Interviewer: The target is a bacterial protease inhibitor I42 family protein, possibly just one domain of it: MIDICLGERIRIRLPENATTGYRWAIDHVDQTLIETITTEPHYPSNAVGSGGEVEFIFQSKKIGSGEIALKHWRHWEGDSSITQRFLLHFNVRS

The starting design is an 88-residue minibinder: MKISARAKKFKNEEEAERILKEMYEDFMKRYGSRMSEEKKKEFEELLRKIYEEVKREGNAFTAQFKLFRFLERNIGEEEADRFMLAHQ

A model of the two together, with the target as the first chain:
Amino acid sequence: MIDICLGERIRIRLPENATTGYRWAIDHVDQTLIETITTEPHYPSNAVGSGGEVEFIFQSKKIGSGEIALKHWRHWEGDSSITQRFLLHFNVRS
Amino acid sequence: MKISARAKKFKNEEEAERILKEMYEDFMKRYGSRMSEEKKKEFEELLRKIYEEVKREGNAFTAQFKLFRFLERNIGEEEADRFMLAHQ
């Protein structure tokens, strides 16, 4: 559980290699408490690792407790393709 | 106000143990003298939680996010990001 001040933005950076077809996506967010601001891939070209990262930015908008759940998958293969999950429990306070 | 976080994907438990030990030693060397015993224990517990999460789930993205929050509060966002990058 983490505490967040009302109006505070959260930046989550996760490793991603888009050449595999796998991408991080939002599985669930409590939309009454949290607003999704942006999702931006960052793929600095890297001749060796070929790895990059993706960035999710959320902003709290209401006091309460909730979750941010992200999944690493190939969307065309459905939920059975999920290889990784990110789950963050948060509490928005003033 | 913005919270930044960066998470590493560990290859296995052995790599995680090695990296976490390096992080512990580096943190204590650089910041130990300016941290209370309570803060040092909190840091150790966060590293232990990362290791446990790797054992249980194969990676520890959520636990690393919590470690970043701890570092940000105690050494600032810029220094926290540099610390995490140094141990990737």
């Amino acid at each position: 559980m983490i505490d967040i001040c009302l109006g505070e933005r959260i930046r989550i950076r996760l490793p991603e290699n888009a050449t595999t077809g796998y991408r991080w996506a939002i599985d669930h967010v409590d939309q009454t408490l949290i607003e999704t601001i942006t999702t931006e891939p960052h793929y600095p070209s890297n001749a060796v690792g070929s790895g990059g990262e993706v960035e999710f930015i959320f902003q709290s908008k209401k006091i309460g407790s909730g979750e941010i759940a992200l999944k690493h998958w190939r969307h065309w293969e459905g939920d059975s393709s999920i290889t990784q999950r990110f789950l963050l429990h948060f509490n928005v306070r003033s | 106000m913005k919270i930044s976080a960066r998470a590493k994907k560990f290859k296995n438990e052995e790599e995680a143990e090695r990296i976490l030990k390096e992080m512990y030693e580096d943190f204590m060397k650089r910041y130990g003298s300016r941290m209370s015993e309570e803060k040092k224990k909190e840091f150790e517990e966060l590293l232990r939680k990362i290791y446990e999460e790797v054992k249980r789930e194969g990676n520890a993205f959520t636990a690393q996010f919590k470690l970043f929050r701890f570092l940000e509060r105690n050494i600032g966002e810029e220094e926290a990001d540099r610390f995490m990058l140094a141990h990737q």

What does the site offer?

Designer: Mostly strands. The target presents hydrophobic residues such as Ile2, Ile10, Ile12, Leu14, Pro15, Trp24, Phe86, Leu87 and Leu88, alongside polar His72 and Gln84 and charged Asp3, Glu8, Arg11, Arg13 and Glu53. The starting binder has no reliably predicted position on it. All structures and binding effects here are computed, not measured.

Interviewer: What happens with I3D+T62L+F65L?

Designer: The binder's Ile3 lies in a loop, and Thr62 and Phe65 in helix 3, with no contacts yet assignable. The predicted effect is negative, so the starting design stays. The mutant cannot be placed reliably either, leaving no contacts to explain the result.

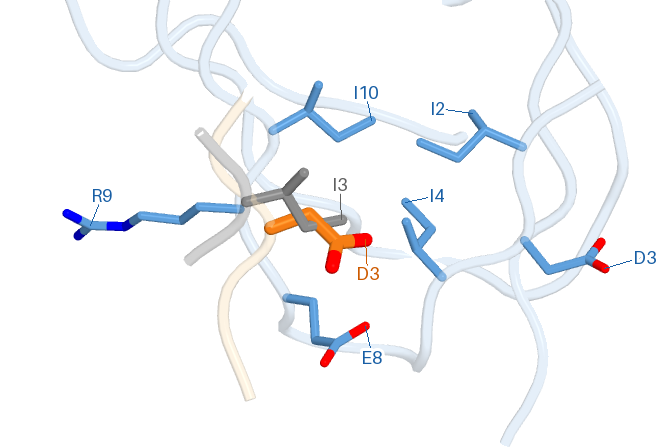
I3D near target Ile4, Glu8 and Arg9, with the old side chain gray, the new one orange and target residues blue. The close-ups each come from a single predicted structure, whose polar contacts are dashed; the description keeps to bonds found in a majority of the models.

Interviewer: And K9W+E57K+K66M?

Designer: These replace the binder's Lys9 in a loop, Glu57 in helix 2 and Lys66 in helix 3, again without known partners. Predicted affinity is higher, and this becomes the best design so far. A defined pose appears: Trp9 rests against target Pro15, His72 and Gln84, and Met66 against target Ile2, while Lys57 makes no lasting contact. Trading lysines for hydrophobic side chains plausibly anchors the binder, though no swap can be credited alone.

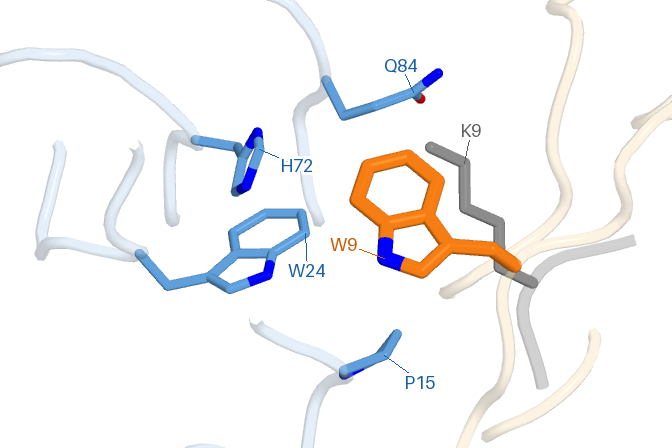
K9W beside target Pro15, Trp24, His72 and Gln84.

Interviewer: What about F61E+M66E?

Designer: Both are in binder helix 3, where Phe61 nestles against target Leu14, Pro15, Trp24 and Gln84, and Met66 covers target Ile2. The modelled interface deteriorates, and the pose becomes uncertain. Carboxylates are costly to strip of water, so they probably suit these largely nonpolar patches poorly.

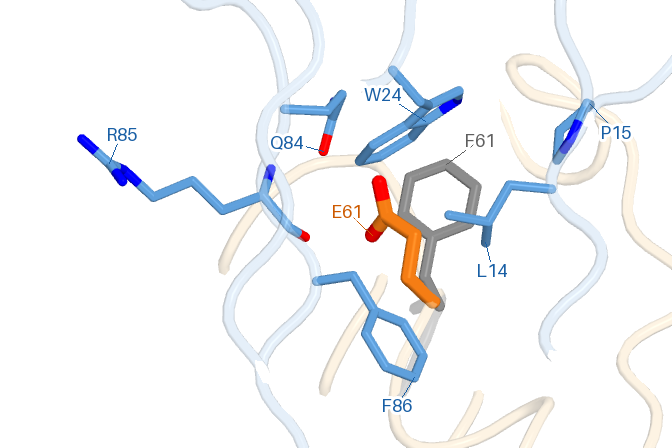
F61E overlaid on the earlier pose, near target Leu14, Pro15, Trp24 and Gln84.

Interviewer: How does M1Y+S4T fare?

Designer: In the binder's opening loop, Met1 touches target Glu8 and shares a backbone hydrogen bond with target Arg9. Ser4 lies against target Arg11 and hydrogen-bonds to it and to Arg13. Predicted affinity is lower, and no dependable pose remains. A bulky ring or a branched side chain may disturb the loop, but their effects cannot be separated.

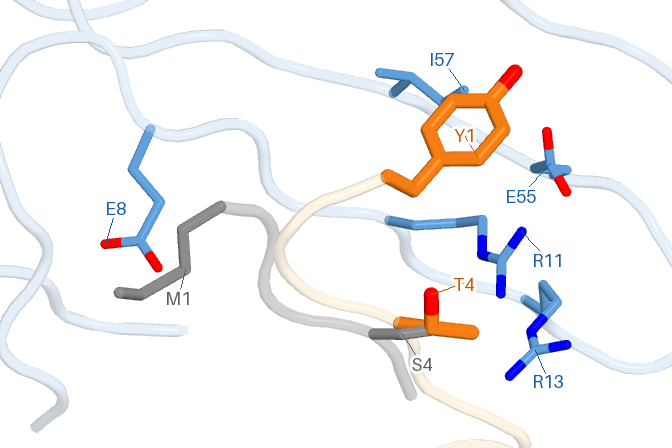
M1Y+S4T overlaid on the earlier pose, near target Glu8, Arg11 and Arg13.

Interviewer: What does I3Q do alone?

Designer: Ile3, in that same binder loop, contacts target Ile4 and Glu8 and pairs its backbone with target Arg9 and Arg11. The predicted effect is strongly positive, and the swap is kept. Yet Gln3 only grazes target Arg13. Elsewhere, binder Ser4 settles against target Arg13, Thr62 meets target Phe86, and Arg69 hydrogen-bonds to the backbone of target Asp3. Binder Met1 leaves target Glu8, Ala5 loses its backbone bond to target Arg11, and Lys2 no longer sits by that arginine's like charge. The gain seems to come from rearranging the loop and seating helix 3, more than from glutamine's own contact.

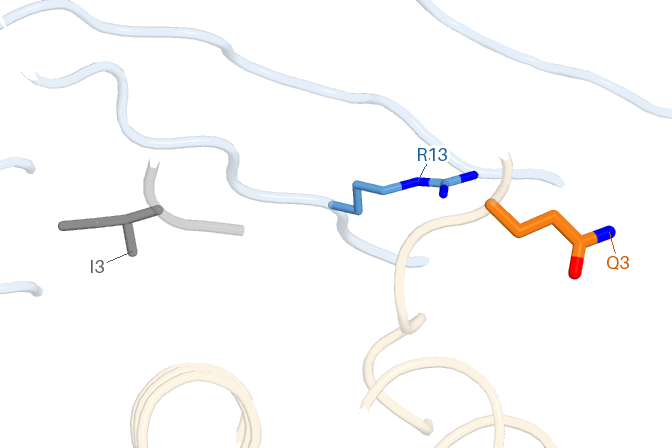
I3Q near target Arg13, with the old binder overlaid on the new pose.

Interviewer: And F65L by itself?

Designer: From binder helix 3, Phe65 reaches target Ile2, Ile10, Ile12, Phe86 and Leu88. The modelled interface deteriorates sharply, and the binder has no clear placement. Leucine is hydrophobic too, but probably too small to fill a patch that the flat ring spans.

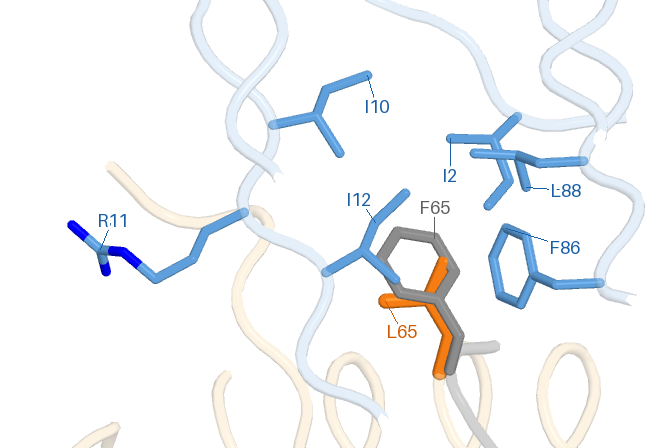
F65L among target Ile2, Ile10, Ile12, Phe86 and Leu88.

Interviewer: What comes of M1E+F61W?

Designer: Binder Met1 now has no lasting partner, while Phe61 still sits against target Leu14, Pro15, Trp24 and Gln84. Predicted affinity is much lower. Glu1 stays free, and Trp61 keeps those neighbors and adds a hydrogen bond to Gln84, but the pose shifts. Binder Phe68 and Asp81 engage target Arg13, while Ser4 stops packing there and Trp9 leaves target Pro15. The larger ring may push the binder out of register, although Glu1 could contribute.

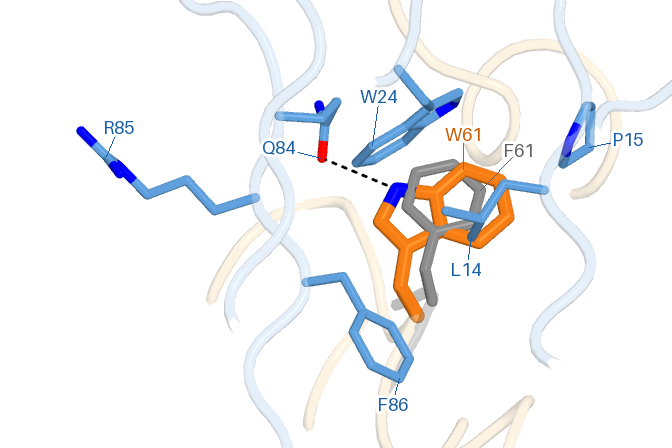
F61W beside target Leu14, Pro15, Trp24 and Gln84.

Interviewer: How about M1I+F61Y+R69K?

Designer: Binder Met1 and Phe61 start as just described. Arg69, in helix 3, leans on target Ile2, bonds to the backbone of target Asp3 and forms a salt bridge with target Glu8. The predicted effect is strongly negative, with no trustworthy pose. Tyrosine's hydroxyl may fit badly, and lysine cannot reproduce arginine's spread of hydrogen bonds, but the blame cannot be apportioned.

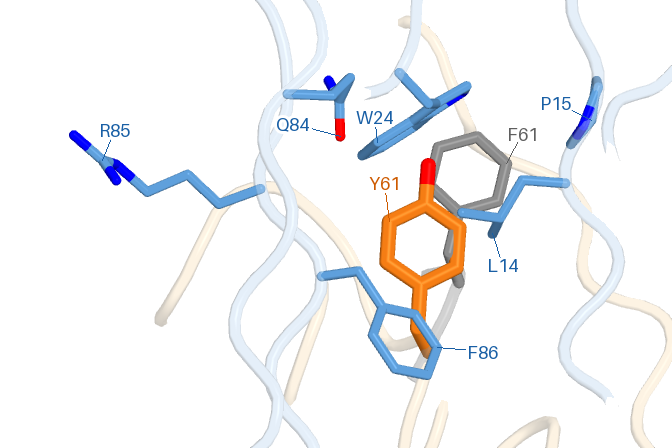
F61Y beside target Leu14, Pro15, Trp24 and Gln84.

Interviewer: And A7N+F61M+E77K?

Designer: Besides Phe61 in its patch, this changes the binder's loop residue Ala7, which brushes target Arg13, Leu14 and Pro15, and Glu77 in helix 4, which skims target Arg11. The mutant has far lower predicted affinity and no settled position. Every mutant replacing Phe61 has lost ground, suggesting that its shape matters, though each carries other swaps.

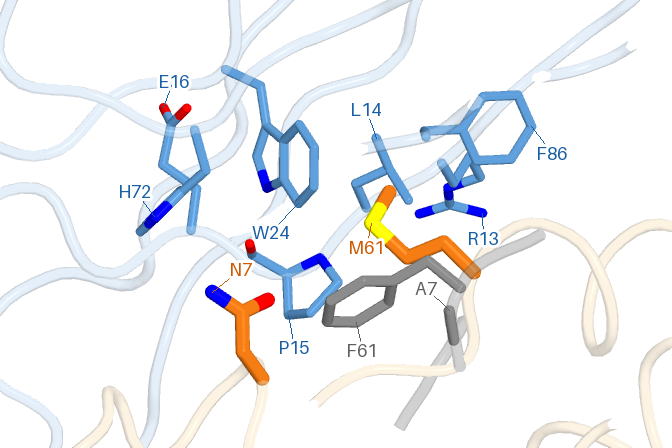
A7N+F61M overlaid on the earlier pose, near target Arg13, Leu14, Pro15 and Trp24.

Interviewer: What does S4G+D81E give?

Designer: The binder's loop residue Ser4 touches and hydrogen-bonds to target Arg13, while Asp81 in helix 4 has no stable contact. The modelled interface improves, making this the best design so far. Gly4 lightly touches target Pro15 and Glu53, and Glu81 forms a salt bridge with target Arg13. Glutamate's extra carbon probably supplies the reach, and glycine may make room, but neither swap is tested alone.

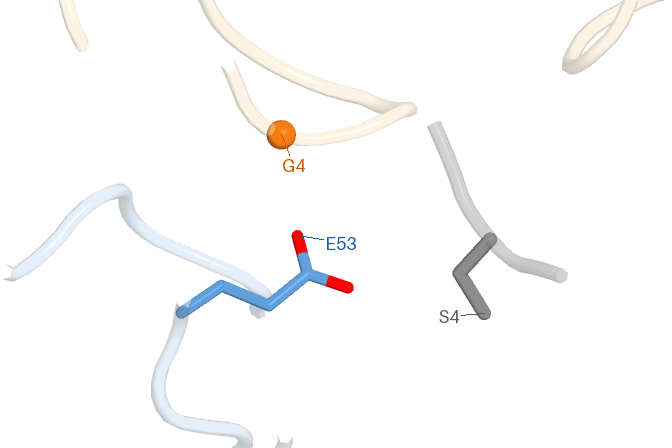
S4G near target Glu53, with the old binder overlaid on the new pose.

Interviewer: What about R6S?

Designer: The binder's loop residue Arg6 lies against target Arg13, bringing positive charges close together. Predicted affinity is much lower with the swap, even though Ser6 hydrogen-bonds to target Glu53. Arginines can stack despite their charge, and that packing may be worth more than relief from repulsion.

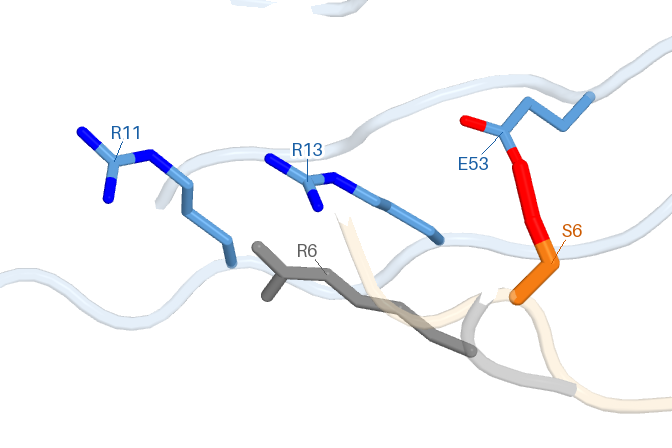
R6S near target Arg11, Arg13 and Glu53.

Interviewer: And A7S+T62R?

Designer: Binder Ala7 grazes target Arg13 and Pro15. Thr62, in helix 3, now rests on target Leu87 and hydrogen-bonds to its backbone. There is a large negative predicted effect, and the pose is unresolved. A long, charged arginine probably cannot replace threonine so near the strand, though Ser7 may also matter.

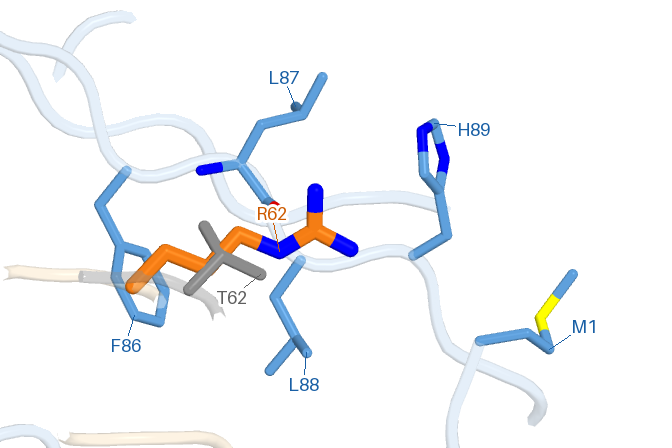
T62R overlaid on the earlier pose, near target Phe86, Leu87 and Leu88.

Interviewer: How does M1L+Q3A+A7F turn out?

Designer: In the binder's opening loop, Met1 and Gln3 have no persistent partners, and Ala7 has only those glancing contacts. The modelled interface deteriorates. Leu1 reaches target His42 and Phe7 meets target Arg13, but binder Thr62 stops packing against target Leu87, and Arg73 loses its salt bridge to target Glu8. The loop's new contacts apparently come at the expense of helix 3.

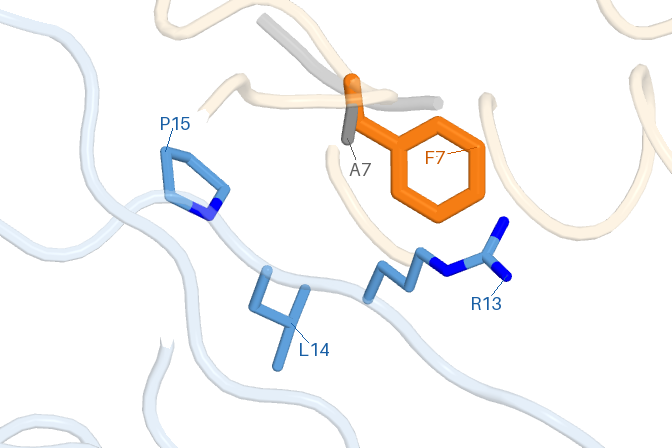
A7F beside target Arg13, Leu14 and Pro15.

Interviewer: What happens with G58A+R73K?

Designer: The binder's loop residue Gly58 just reaches target Gln84, and Arg73 in helix 3 pairs with target Glu8. Predicted affinity ends up far lower. Lys73 keeps the salt bridge, Ala58 has no lasting contact, and the binder moves. Its Asn59, Phe65 and Glu72 gain contacts with target Arg85, Ile2 and Arg11 respectively, but Arg6 leaves target Arg13 and Trp9 leaves target Pro15. The loop may need glycine's backbone freedom, although lysine could also alter the seating.

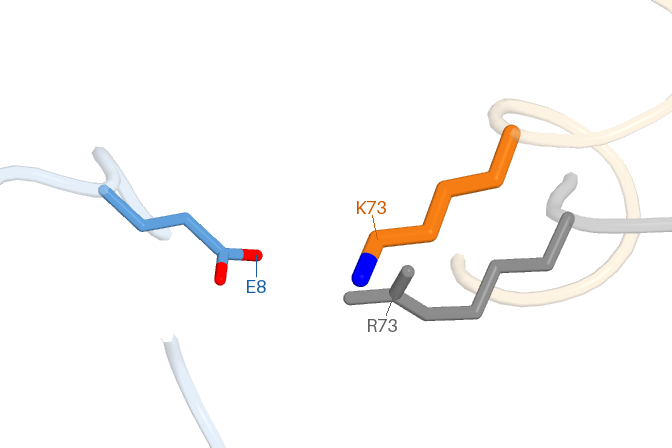
R73K beside target Glu8.

Interviewer: What does W9K do?

Designer: The binder's loop residue Trp9 covers target Pro15, His72 and Gln84. With the original lysine restored, the modelled interface deteriorates greatly and no reliable pose survives. This isolates the tryptophan's contribution, which likely comes from laying a broad ring against proline and histidine.

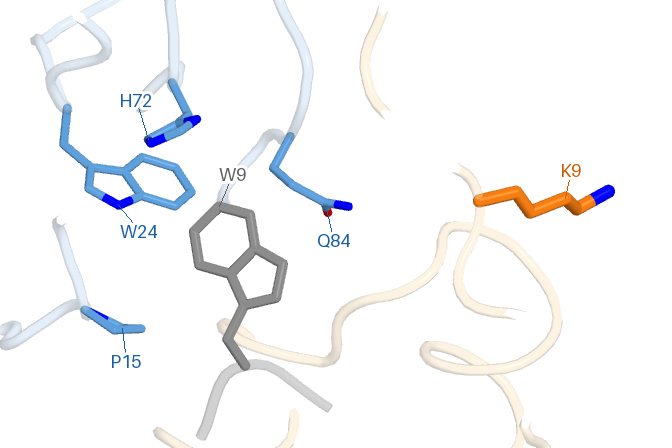
W9K overlaid on the earlier pose, near target Pro15, His72 and Gln84.

Interviewer: And W9E?

Designer: It replaces the same tryptophan against target Pro15, His72 and Gln84. The predicted effect is negative. Glu9 retains only Pro15. Binder Arg6 moves away from the charge of target Arg13 and meets target Pro15 and Glu53, while Phe65 gains target Ile2. Those contacts may soften the loss, but neither charged side chain appears to replace the ring's surface.

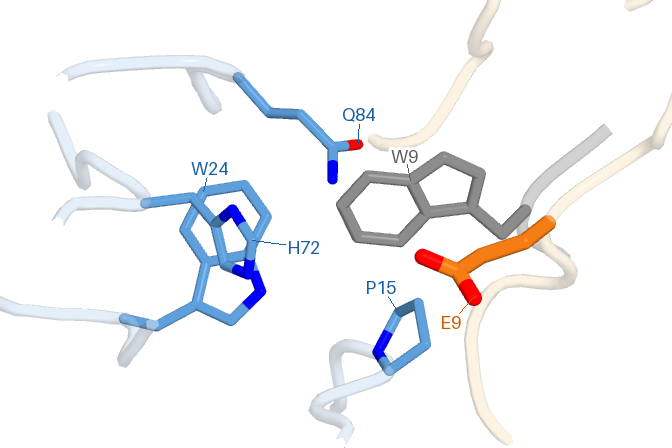
W9E beside target Pro15, Trp24, His72 and Gln84.

Interviewer: Which design is best overall?

Designer: The one carrying I3Q+S4G+K9W+E57K+K66M+D81E, with a confidently modelled interface and far higher predicted affinity than the start: MKQGARAKWFKNEEEAERILKEMYEDFMKRYGSRMSEEKKKEFEELLRKIYEEVKRKGNAFTAQFMLFRFLERNIGEEEAERFMLAHQ

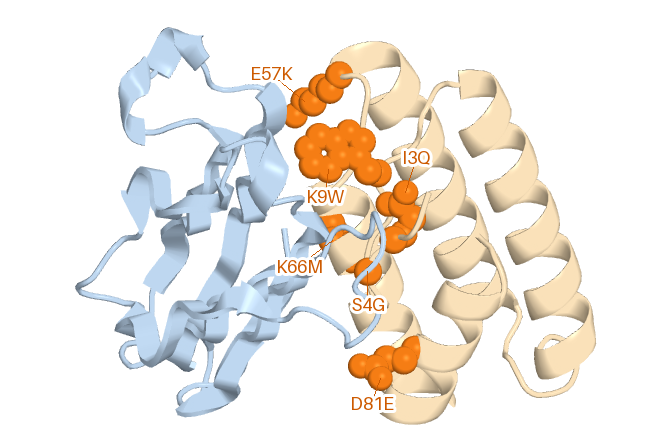
The whole final complex, with the target pale blue, the binder pale orange and side chains that differ from the start as orange spheres.

Interviewer: What does this target want from a binder?

Designer: The predictions favor aromatic anchors: binder Trp9 against target Pro15, His72 and Gln84, Phe65 over target Ile10, Ile12, Phe86 and Leu88, and Phe61 by target Leu14 and Trp24. Single swaps support Trp9 and Phe65, as well as Arg6 against target Arg13 and glutamine over isoleucine at binder position 3.

With less direct evidence, they favor a compact hydrogen-bonding Thr62 at target Leu87, hydrophobic Met66 at target Ile2, Arg69 and Arg73 facing target Glu8, and Glu81 reaching target Arg13. They disfavor putting charge on the anchors, resizing the rings, and adding loop contacts that unseat helix 3. In these models, a new hydrogen bond or salt bridge does not reliably repay lost packing.